Researcher: This site on a DUF1857 family protein from Sphingomonadales poses a mixed chemical problem: a binder has to satisfy the backbone of a strand and cover greasy helical surfaces while accommodating the charged side chains beside them.

The target sequence is: MFDWFKPKMAPEGPVTFDFETEIEAPASEIYALVDFADPRNAKRQMGHSVERGEGAPDTFILIMKQMPDAEFVLSVTDATAPSSYGYRCDPRPQQGRLQWSAERYTIEDRGKGKCLVTLLVEAQFDEPMPQDEYAQHVGMMAAGCDLVLEKLKLHAEQGLDAVLEYERTQFG

The starting design, a 66-residue minibinder, is: MVKIHFSEETKEILEGSPEEGFRKVVDPDLSSEEIYHAILDVPEKKSPELLREFQFYLLLFSGLFR

This is the structural model for those sequences.
């Protein structure tokens, strides 16, 4: 009848993004930073808890130190060292409007000490959602993913202390 | 510099946002820091719940806490 009171609705189904950057480090060192099984994992180095889950050998529980009441169930779906690492993330409990995400790093050795690193993200938000609200969540998530890839580059090229300095000077 | 690739549908939705900060996410000339700051201004003005959700995405993906 009259639907001008209703907001325009977002498309159904997961949204996909992909991000890429060149990282001047060996593929194996980049892989170690993203691999949740590796003691050198970037989340672990930043002081977050990454522990193996009890239900399956390829499951990890991430607890971020600033958000101790949330668990992120990480189900590894691809572990092809040093070239590809993928996982699904299920927040428990759900945080805001994100139901789940799936992230996959690919690390392509380009020679001369350089790799092309791609992060593919697939995310499912609550449905239905007004298009303006959806744009907010998509934009905010894209900013976070952009920053994680920028920080991965800095971590791999210059180490943890450089990441901490970057955070202090740019954000904090 | 990180490059971001959106589907055409997603890009159109972002470009149609009433909030300038979210329209800027598709600008290929902005740095990661510029995108972060452009977006941060919006949730800080709108609601504590939206700001918390932005902090969640930042923490989950980047490890950054604000």
């Amino acid at each position: 009848m009259f639907d001008w009171f209703k907001p325009k609705m977002a498309p159904e189904g997961p949204v996909t993004f992909d991000f890429e950057t060149e990282i001047e480090a060996p593929a194996s060192e980049i892989y170690a930073l993203v691999d949740f099984a590796d003691p050198r994992n970037a989340k672990r180095q930043m002081g977050h808890s990454v522990e193996r889950g009890e239900g399956a050998p390829d499951t990890f529980i991430l607890i971020m130190k600033q958000m101790p009441d949330a668990e992120f169930v990480l189900s590894v779906t691809d572990a092809t060292a040093p070239s590809s690492y993928g996982y699904r993330c299920d927040p428990r409990p759900q945080q805001g409007r994100l139901q789940w995400s799936a992230e996959r790093y690919t690390i392509e050795d380009r020679g001369k000490g350089k790799c092309l690193v791609t992060l593919l993200v697939e995310a499912q938000f609550d449905e239905p959602m007004p298009q303006d609200e959806y744009a907010q969540h998509v934009g905010m998530m894209a900013a976070g993913c952009d920053l994680v890839l920028e920080k991965l580059k800095l971590h791999a090229e210059q180490g943890l202390d450089a990441v901490l300095e970057y955070e202090r000077t740019q954000f904090g | 510099m990180v490059k971001i690739h959106f589907s055409e549908e997603t890009k159109e939705i972002l470009e149609g946002s009433p909030e300038e900060g979210f329209r800027k996410v598709v600008d290929p000339d902005l740095s990661s820091e510029e995108i972060y700051h452009a977006i941060l201004d919006v949730p800080e003005k709108k609601s504590p719940e939206l700001l918390r959700e932005f902090q969640f995405y930042l923490l989950l993906f980047s490890g950054l806490f604000r």

How do they fit together?

Modeller: Every structure and binding effect here is inferred by computation rather than measured. The binder's short strand pairs with target D18 and E20, and its first three helices lie along the target's helical surface. Its fourth helix places F56, Y57 and F61 among target residues including F72, L98 and M141. Each round mutates the baseline, meaning the best binder so far.

Researcher: Do V2I, T10I and L59V bring about stronger binding than that of the starting design?

Modeller: Yes, stronger binding is predicted, and all three enter the baseline. In the first helix, I10 keeps threonine's contact with target V15 and also reaches Y134, plausibly a better match for these hydrophobic neighbours. Binder I2 and V59 retain their predecessors' partners, while binder E53 loses hydrogen bonds. No mutation can take the credit alone.

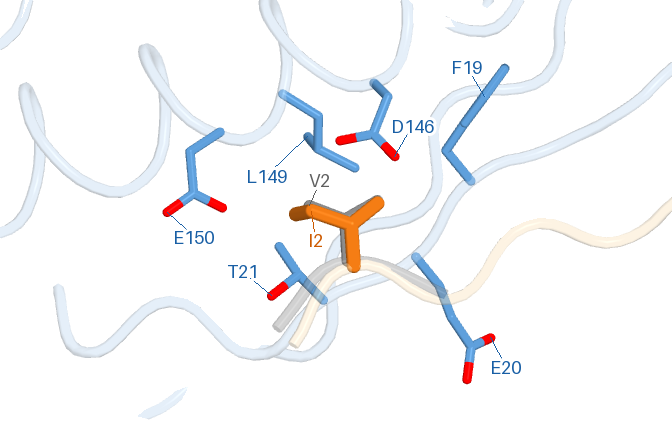
V2I near target F19, T21 and L149, with the old side chain gray, the new one orange and target residues blue. Only one of the repeated predictions is pictured each time, with dashes for its possible hydrogen bonds; the description keeps to bonds found in a majority of the models.

Researcher: Do M1T, I13S and E33Y reduce the binder's affinity?

Modeller: Yes, predicted affinity falls sharply, so the baseline stays. In the first helix, I13 rests against target P11, Q131, Y134 and A135. Serine makes a backbone hydrogen bond to Q131 but leaves P11 and A135, probably sacrificing useful hydrophobic cover. Binder T1 loses a backbone hydrogen bond to target T21, and Y33 loses contact with target Y166.

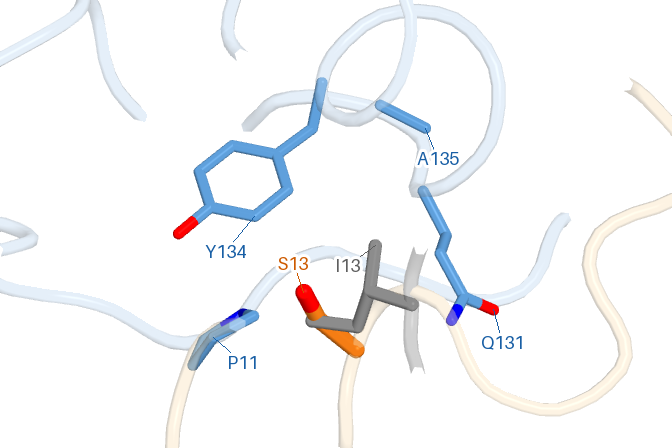
I13S beside target P11, Q131, Y134 and A135.

Researcher: Are L58M and L64I likely to harm binding?

Modeller: No, they are predicted to help, and both are carried forward. In the fourth helix, L58 only grazes the target, whereas flexible methionine settles against target A143 and L147. In the tail, I64 keeps target L147, E167 and F171 and adds K151. A closer fit around L147 may explain the gain.

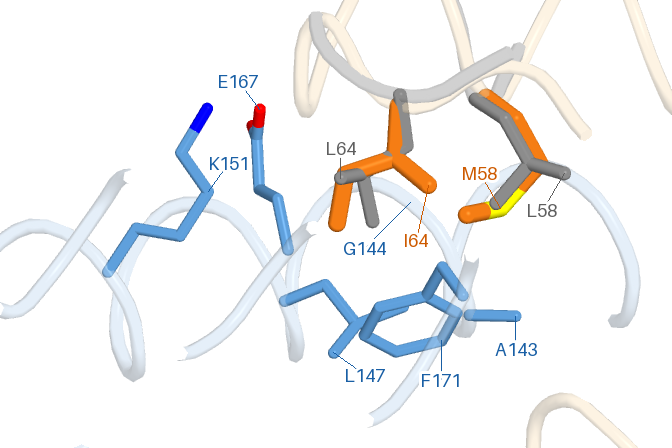
L64I and L58M with target A143, L147, K151 and F171.

Researcher: Do F54V, L60P and G63L strengthen binding?

Modeller: No, modelled binding becomes much weaker, and they are dropped. Binder V54 still touches target M140, and P60 still touches target F72, but proline lacks a backbone hydrogen-bond donor and may distort the fourth helix. Just beyond that helix, L63 exchanges glycine's backbone hydrogen bond to target Q66 for packing against Q66 and E167.

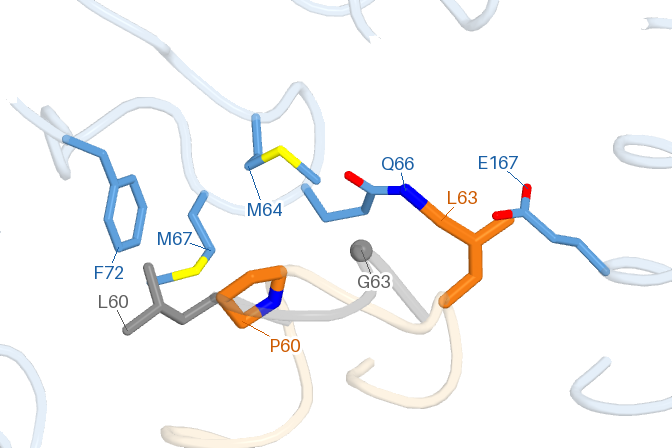
G63L and L60P near target Q66, M67, F72 and E167, with the old binder laid onto the new pose.

Researcher: Do E33D, F56I and G63P lower affinity?

Modeller: Yes, computed affinity drops steeply, and the baseline holds. Binder D33 preserves the hydrogen bond to target Y166. Isoleucine at 56, however, misses target L98, which the phenylalanine ring reaches, and P63 loses the backbone bond to target Q66. Shorter reach and a stiffer tail could both contribute.

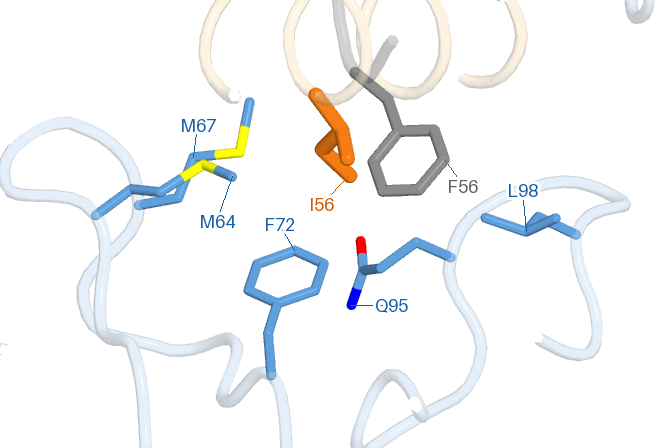
F56I among target M67, F72, Q95 and L98.

Researcher: Are S17F and R66Y likely to be harmful?

Modeller: Yes, very harmful in the prediction, so neither is kept. Both loop positions originally skim the target. Now F17 meets target D132, A135 and Q136, and Y66 meets a broad patch including target V148, L152 and H155. Binder P18, V59 and F61 lose some contact, but the contacts don't readily explain so large a decline.

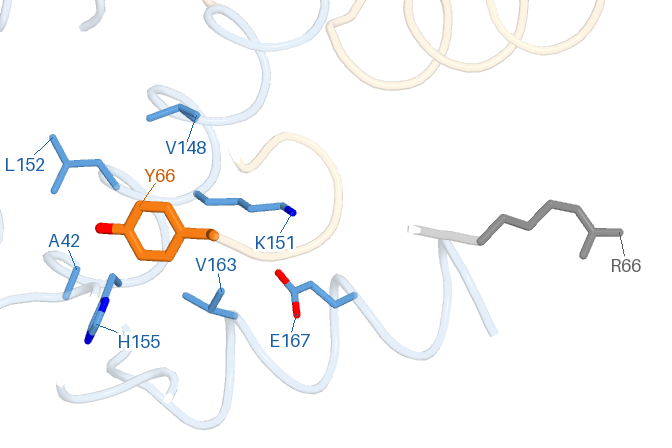
R66Y near target V148, K151, L152 and H155, with the old binder superimposed on the new pose.

Researcher: Do K3Y, F54Y and Y57V give tighter binding than the baseline?

Modeller: No, far weaker binding is expected, and the baseline stands. In the fourth helix, Y57 lies against target L98, F125, M140 and M141 while hydrogen-bonding to H137. Valine retains only M140. Binder Y3 and Y54 preserve their positions' contacts, making the loss of Y57 the likeliest cause.

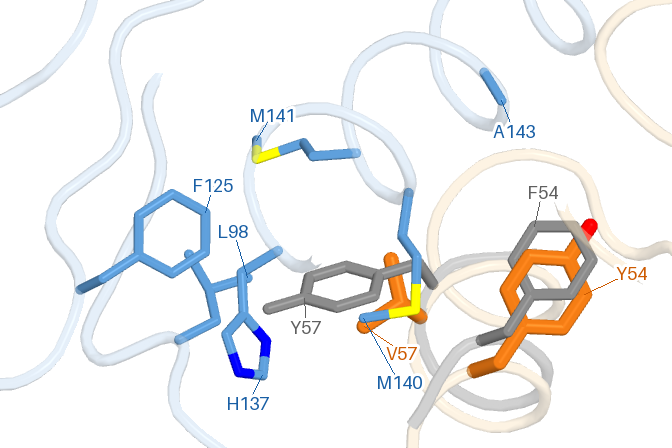
Y57V and F54Y with target L98, F125, H137 and M140.

Researcher: Do I2L and I10F cost affinity?

Modeller: Yes, the predicted cost is large, and both are discarded. Leucine at 2 loses target F19, and neighbouring binder M1 loses its backbone bond to target T21. Branching near the backbone, shared by valine and isoleucine, may suit this spot. Binder F10 keeps target V15 and Y134, although its bulk could also matter.

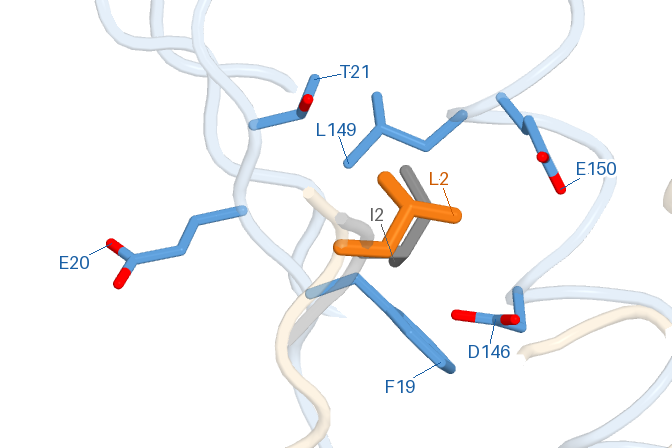
I2L beside target F19, T21, D146 and L149.

Researcher: Would Y57L and L60S be expected to hurt binding?

Modeller: Yes, they are predicted to hurt, so the baseline is unchanged. Leucine at 57 reaches target L98 and M140 but gives up F125, M141 and the H137 hydrogen bond. Hydrophobicity alone seems insufficient there. Binder S60 still touches target F72, though it offers that ring less nonpolar surface.

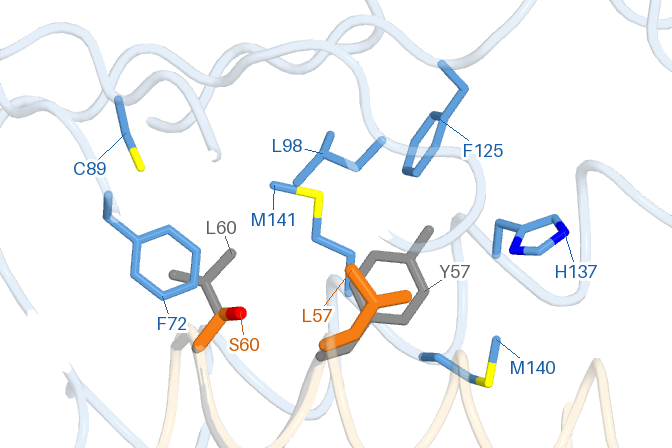
Y57L and L60S with target F72, L98, F125 and H137.

Researcher: Do H5F, E19M and Y57I improve binding?

Modeller: No, computed binding weakens greatly, and none is retained. Binder F5 maintains the backbone pairing with target D18, and loop residue M19 merely brushes target Q136. Isoleucine at 57 keeps target M140 and M141 but loses L98, F125 and H137, again suggesting that a branched aliphatic side chain cannot span this pocket.

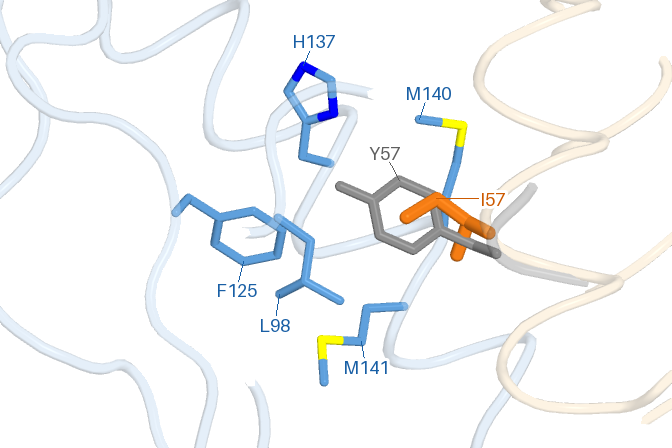
Y57I among target L98, F125, H137, M140 and M141.

Researcher: Do E9W and Y57F reduce affinity?

Modeller: Yes, modelled affinity falls, and the baseline remains. Phenylalanine preserves tyrosine's hydrophobic partners but loses target H137, which suggests that the hydroxyl matters. That inference is uncertain, because W9 also alters the first helix's fit: it reaches target Q131 and Y134 while binder I13 loses target P11 and Y134.

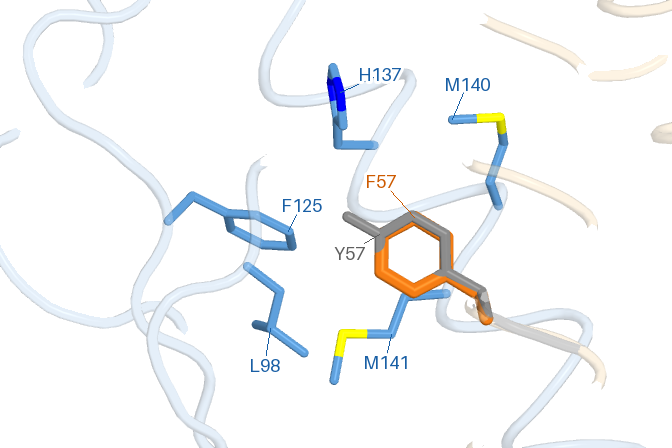
Y57F beside target L98, F125 and H137.

Researcher: Are F22L, L60Y and I64L likely to damage binding?

Modeller: No, they are predicted to be about neutral, and the baseline stays. Binder Y60 keeps target F72, adds L62 and C89, and hydrogen-bonds to E103. In the second helix, L22 trades target M140 for A135, while binder L64 keeps the same partners. Gains and losses may cancel.

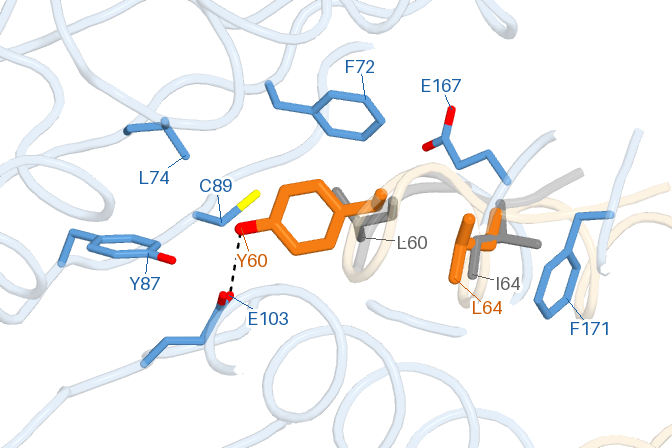
L60Y and I64L with target F72, C89, E103 and F171.

Researcher: Do E33V, S47G and Q55R bring about stronger binding?

Modeller: Yes, predicted binding strengthens, and all three join the baseline. In the third helix, V33 gives up a hydrogen bond to target Y166, but removes a negative charge near target E150 and gains contact with F171. Binder R55 hydrogen-bonds to the backbone of target Q66, where glutamine has no lasting contact. Less repulsion and the new bond may both help. Neither serine nor glycine at 47 steadily engages the target.

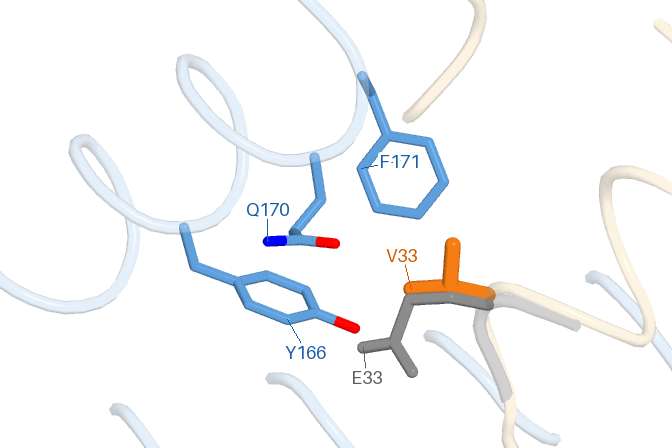
E33V beside target Y166, Q170 and F171.

Researcher: Do F54L, M58S and I64M weaken affinity?

Modeller: Yes, a large loss is predicted, so they are left behind. Small, polar S58 abandons methionine's contacts with target A143, G144 and L147, probably leaving a gap. Binder L54 also loses target A143, shifting toward Q136 and H137. The binder's new M64 adds target Y166, apparently without compensating.

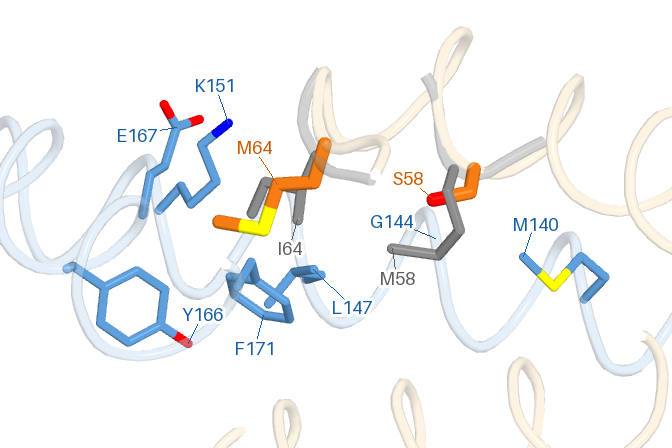
I64M and M58S with target G144, L147, Y166 and F171.

Researcher: Are F22A, I35H and L60F likely to impair binding?

Modeller: Yes, severely, according to the prediction, and the baseline holds. Alanine at 22 loses the ring's cover of target Q136, G139 and M140, touching A135 instead. Binder H35 swaps nonpolar contact with target A143 for a hydrogen bond to D146. Uncovering this target helix probably outweighs anything F60 gains by reaching target C89.

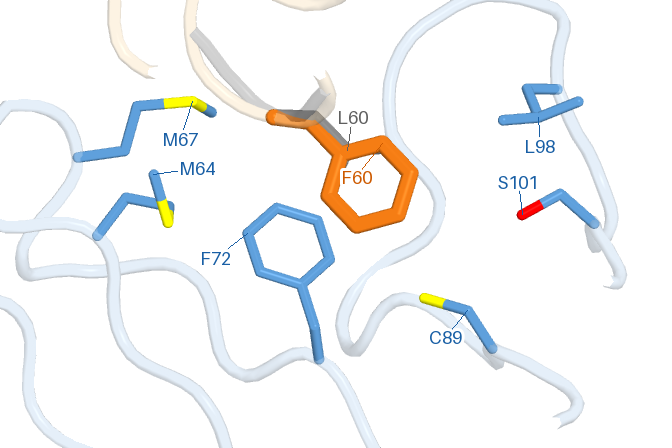
L60F near target M67, F72, C89 and L98.

Researcher: Do E9W, I10W and F56L make binding stronger?

Modeller: No, it is predicted to be far weaker, and none is adopted. In the baseline, E9 touches target P11, I10 meets target V15 and Y134, and F56 sits by target F72 and L98. The mutant cannot be placed reliably, so its contacts are unknown. Adjacent tryptophans might crowd the first helix's interface.

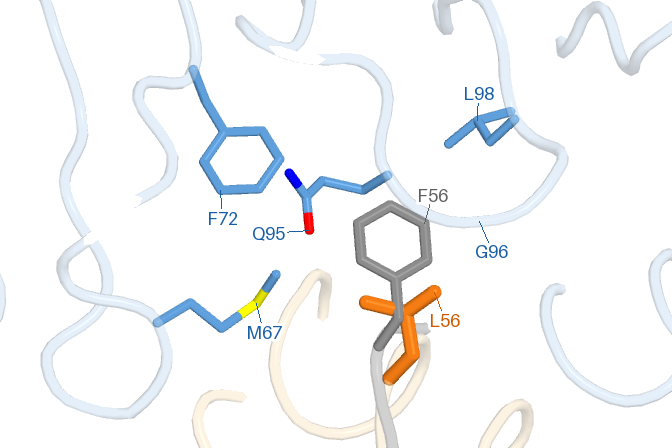
F56L with target M67, F72, Q95 and L98.

Researcher: Do E9W and I10W reduce affinity when combined with F54Y?

Modeller: Yes, expected affinity again plunges, leaving the baseline in place. The binding arrangement is too uncertain to tell whether Y54 keeps phenylalanine's contacts with target M140 and A143. Suspicion falls on the tryptophan pair shared with the previous round, though it never appears alone.

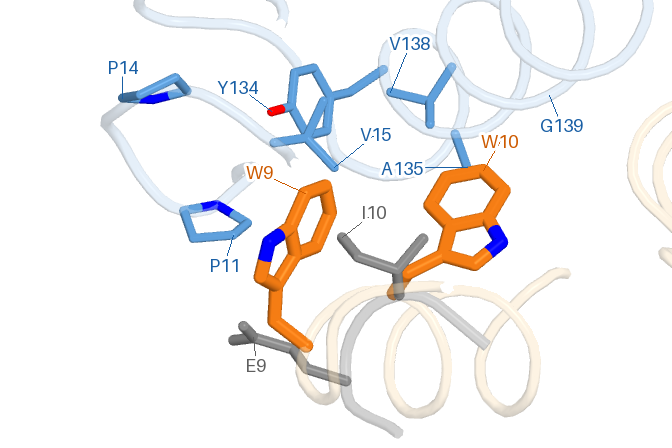
I10W and E9W near target P11, V15, Y134 and V138.

Researcher: Are I13N, R55H and F61H likely to be detrimental?

Modeller: Yes, the computed harm is large, and they are set aside. Binder N13 loses target Y134 and A135, echoing serine's reduced cover there. H55 loses arginine's bond to target Q66. H61 keeps target M141, G144 and C145 but trades S101 and E103 for V148, and its polar ring may suit these largely nonpolar surroundings poorly.

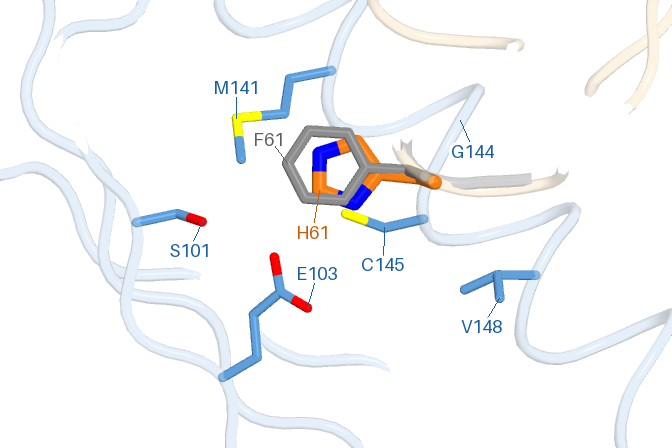
F61H among target S101, E103, M141, C145 and V148.

Researcher: Do I2M, I4E and L60F yield stronger binding than the baseline?

Modeller: No, modelled binding weakens, so they are not kept. Methionine at 2, like leucine, loses target F19, and it also leaves D146. On the binder's strand, E4 puts a negative charge beside that same aspartate, a likely source of repulsion. Binder F60 again adds target C89.

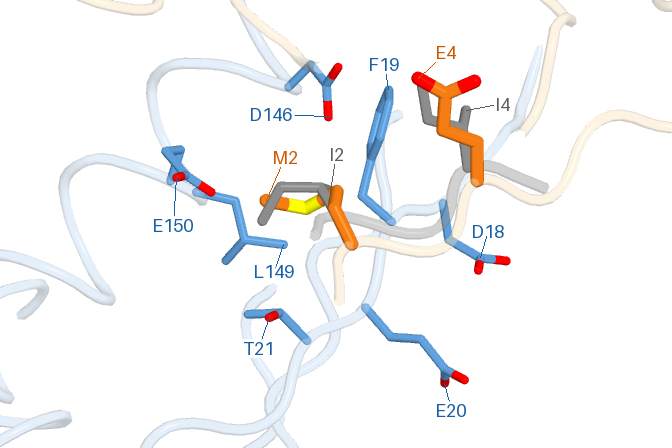
I2M and I4E near target F19, T21, D146 and E150.

Researcher: Which design comes out best overall?

Modeller: The one carrying V2I, T10I, E33V, S47G, Q55R, L58M, L59V and L64I. It is predicted to bind far better than the starting design, with a confidently modelled interface.

Its sequence is: MIKIHFSEEIKEILEGSPEEGFRKVVDPDLSSVEIYHAILDVPEKKGPELLREFRFYMVLFSGIFR

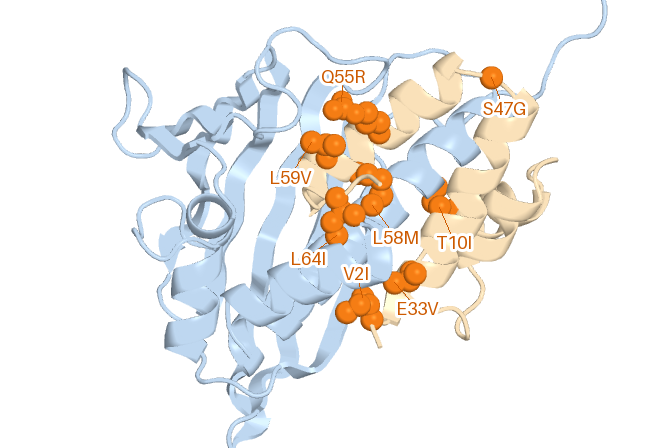
The final complex, with the target pale blue, the binder pale orange and side chains that differ from the start as orange spheres.

Researcher: What does this target want from a binder?

Modeller: The mutations come in groups, so individual preferences remain inferences. The predictions favor an aromatic fourth helix: F56 against target F72 and L98, F61 beside target M141 and C145, and especially Y57, which combines hydrophobic packing with a hydrogen bond to target H137. Binder F22, I35, F54, M58 and I64 supply nonpolar cover along the target helix bearing M140, A143 and L147.

They also favor isoleucine at binder positions 2, 4, 10 and 13, around the backbone pairing of positions 3 and 5 with target E20 and D18. Uncharged V33 appears to suit its surroundings, while R55 and G63 provide hydrogen bonds to target Q66.

The predictions argue against acidic side chains near target D146 and E150, small or polar replacements for the hydrophobic anchors, proline at binder positions 60 or 63, and bulky aromatics at 10. Extra contacts alone do not ensure better predicted binding, particularly when existing ones are lost.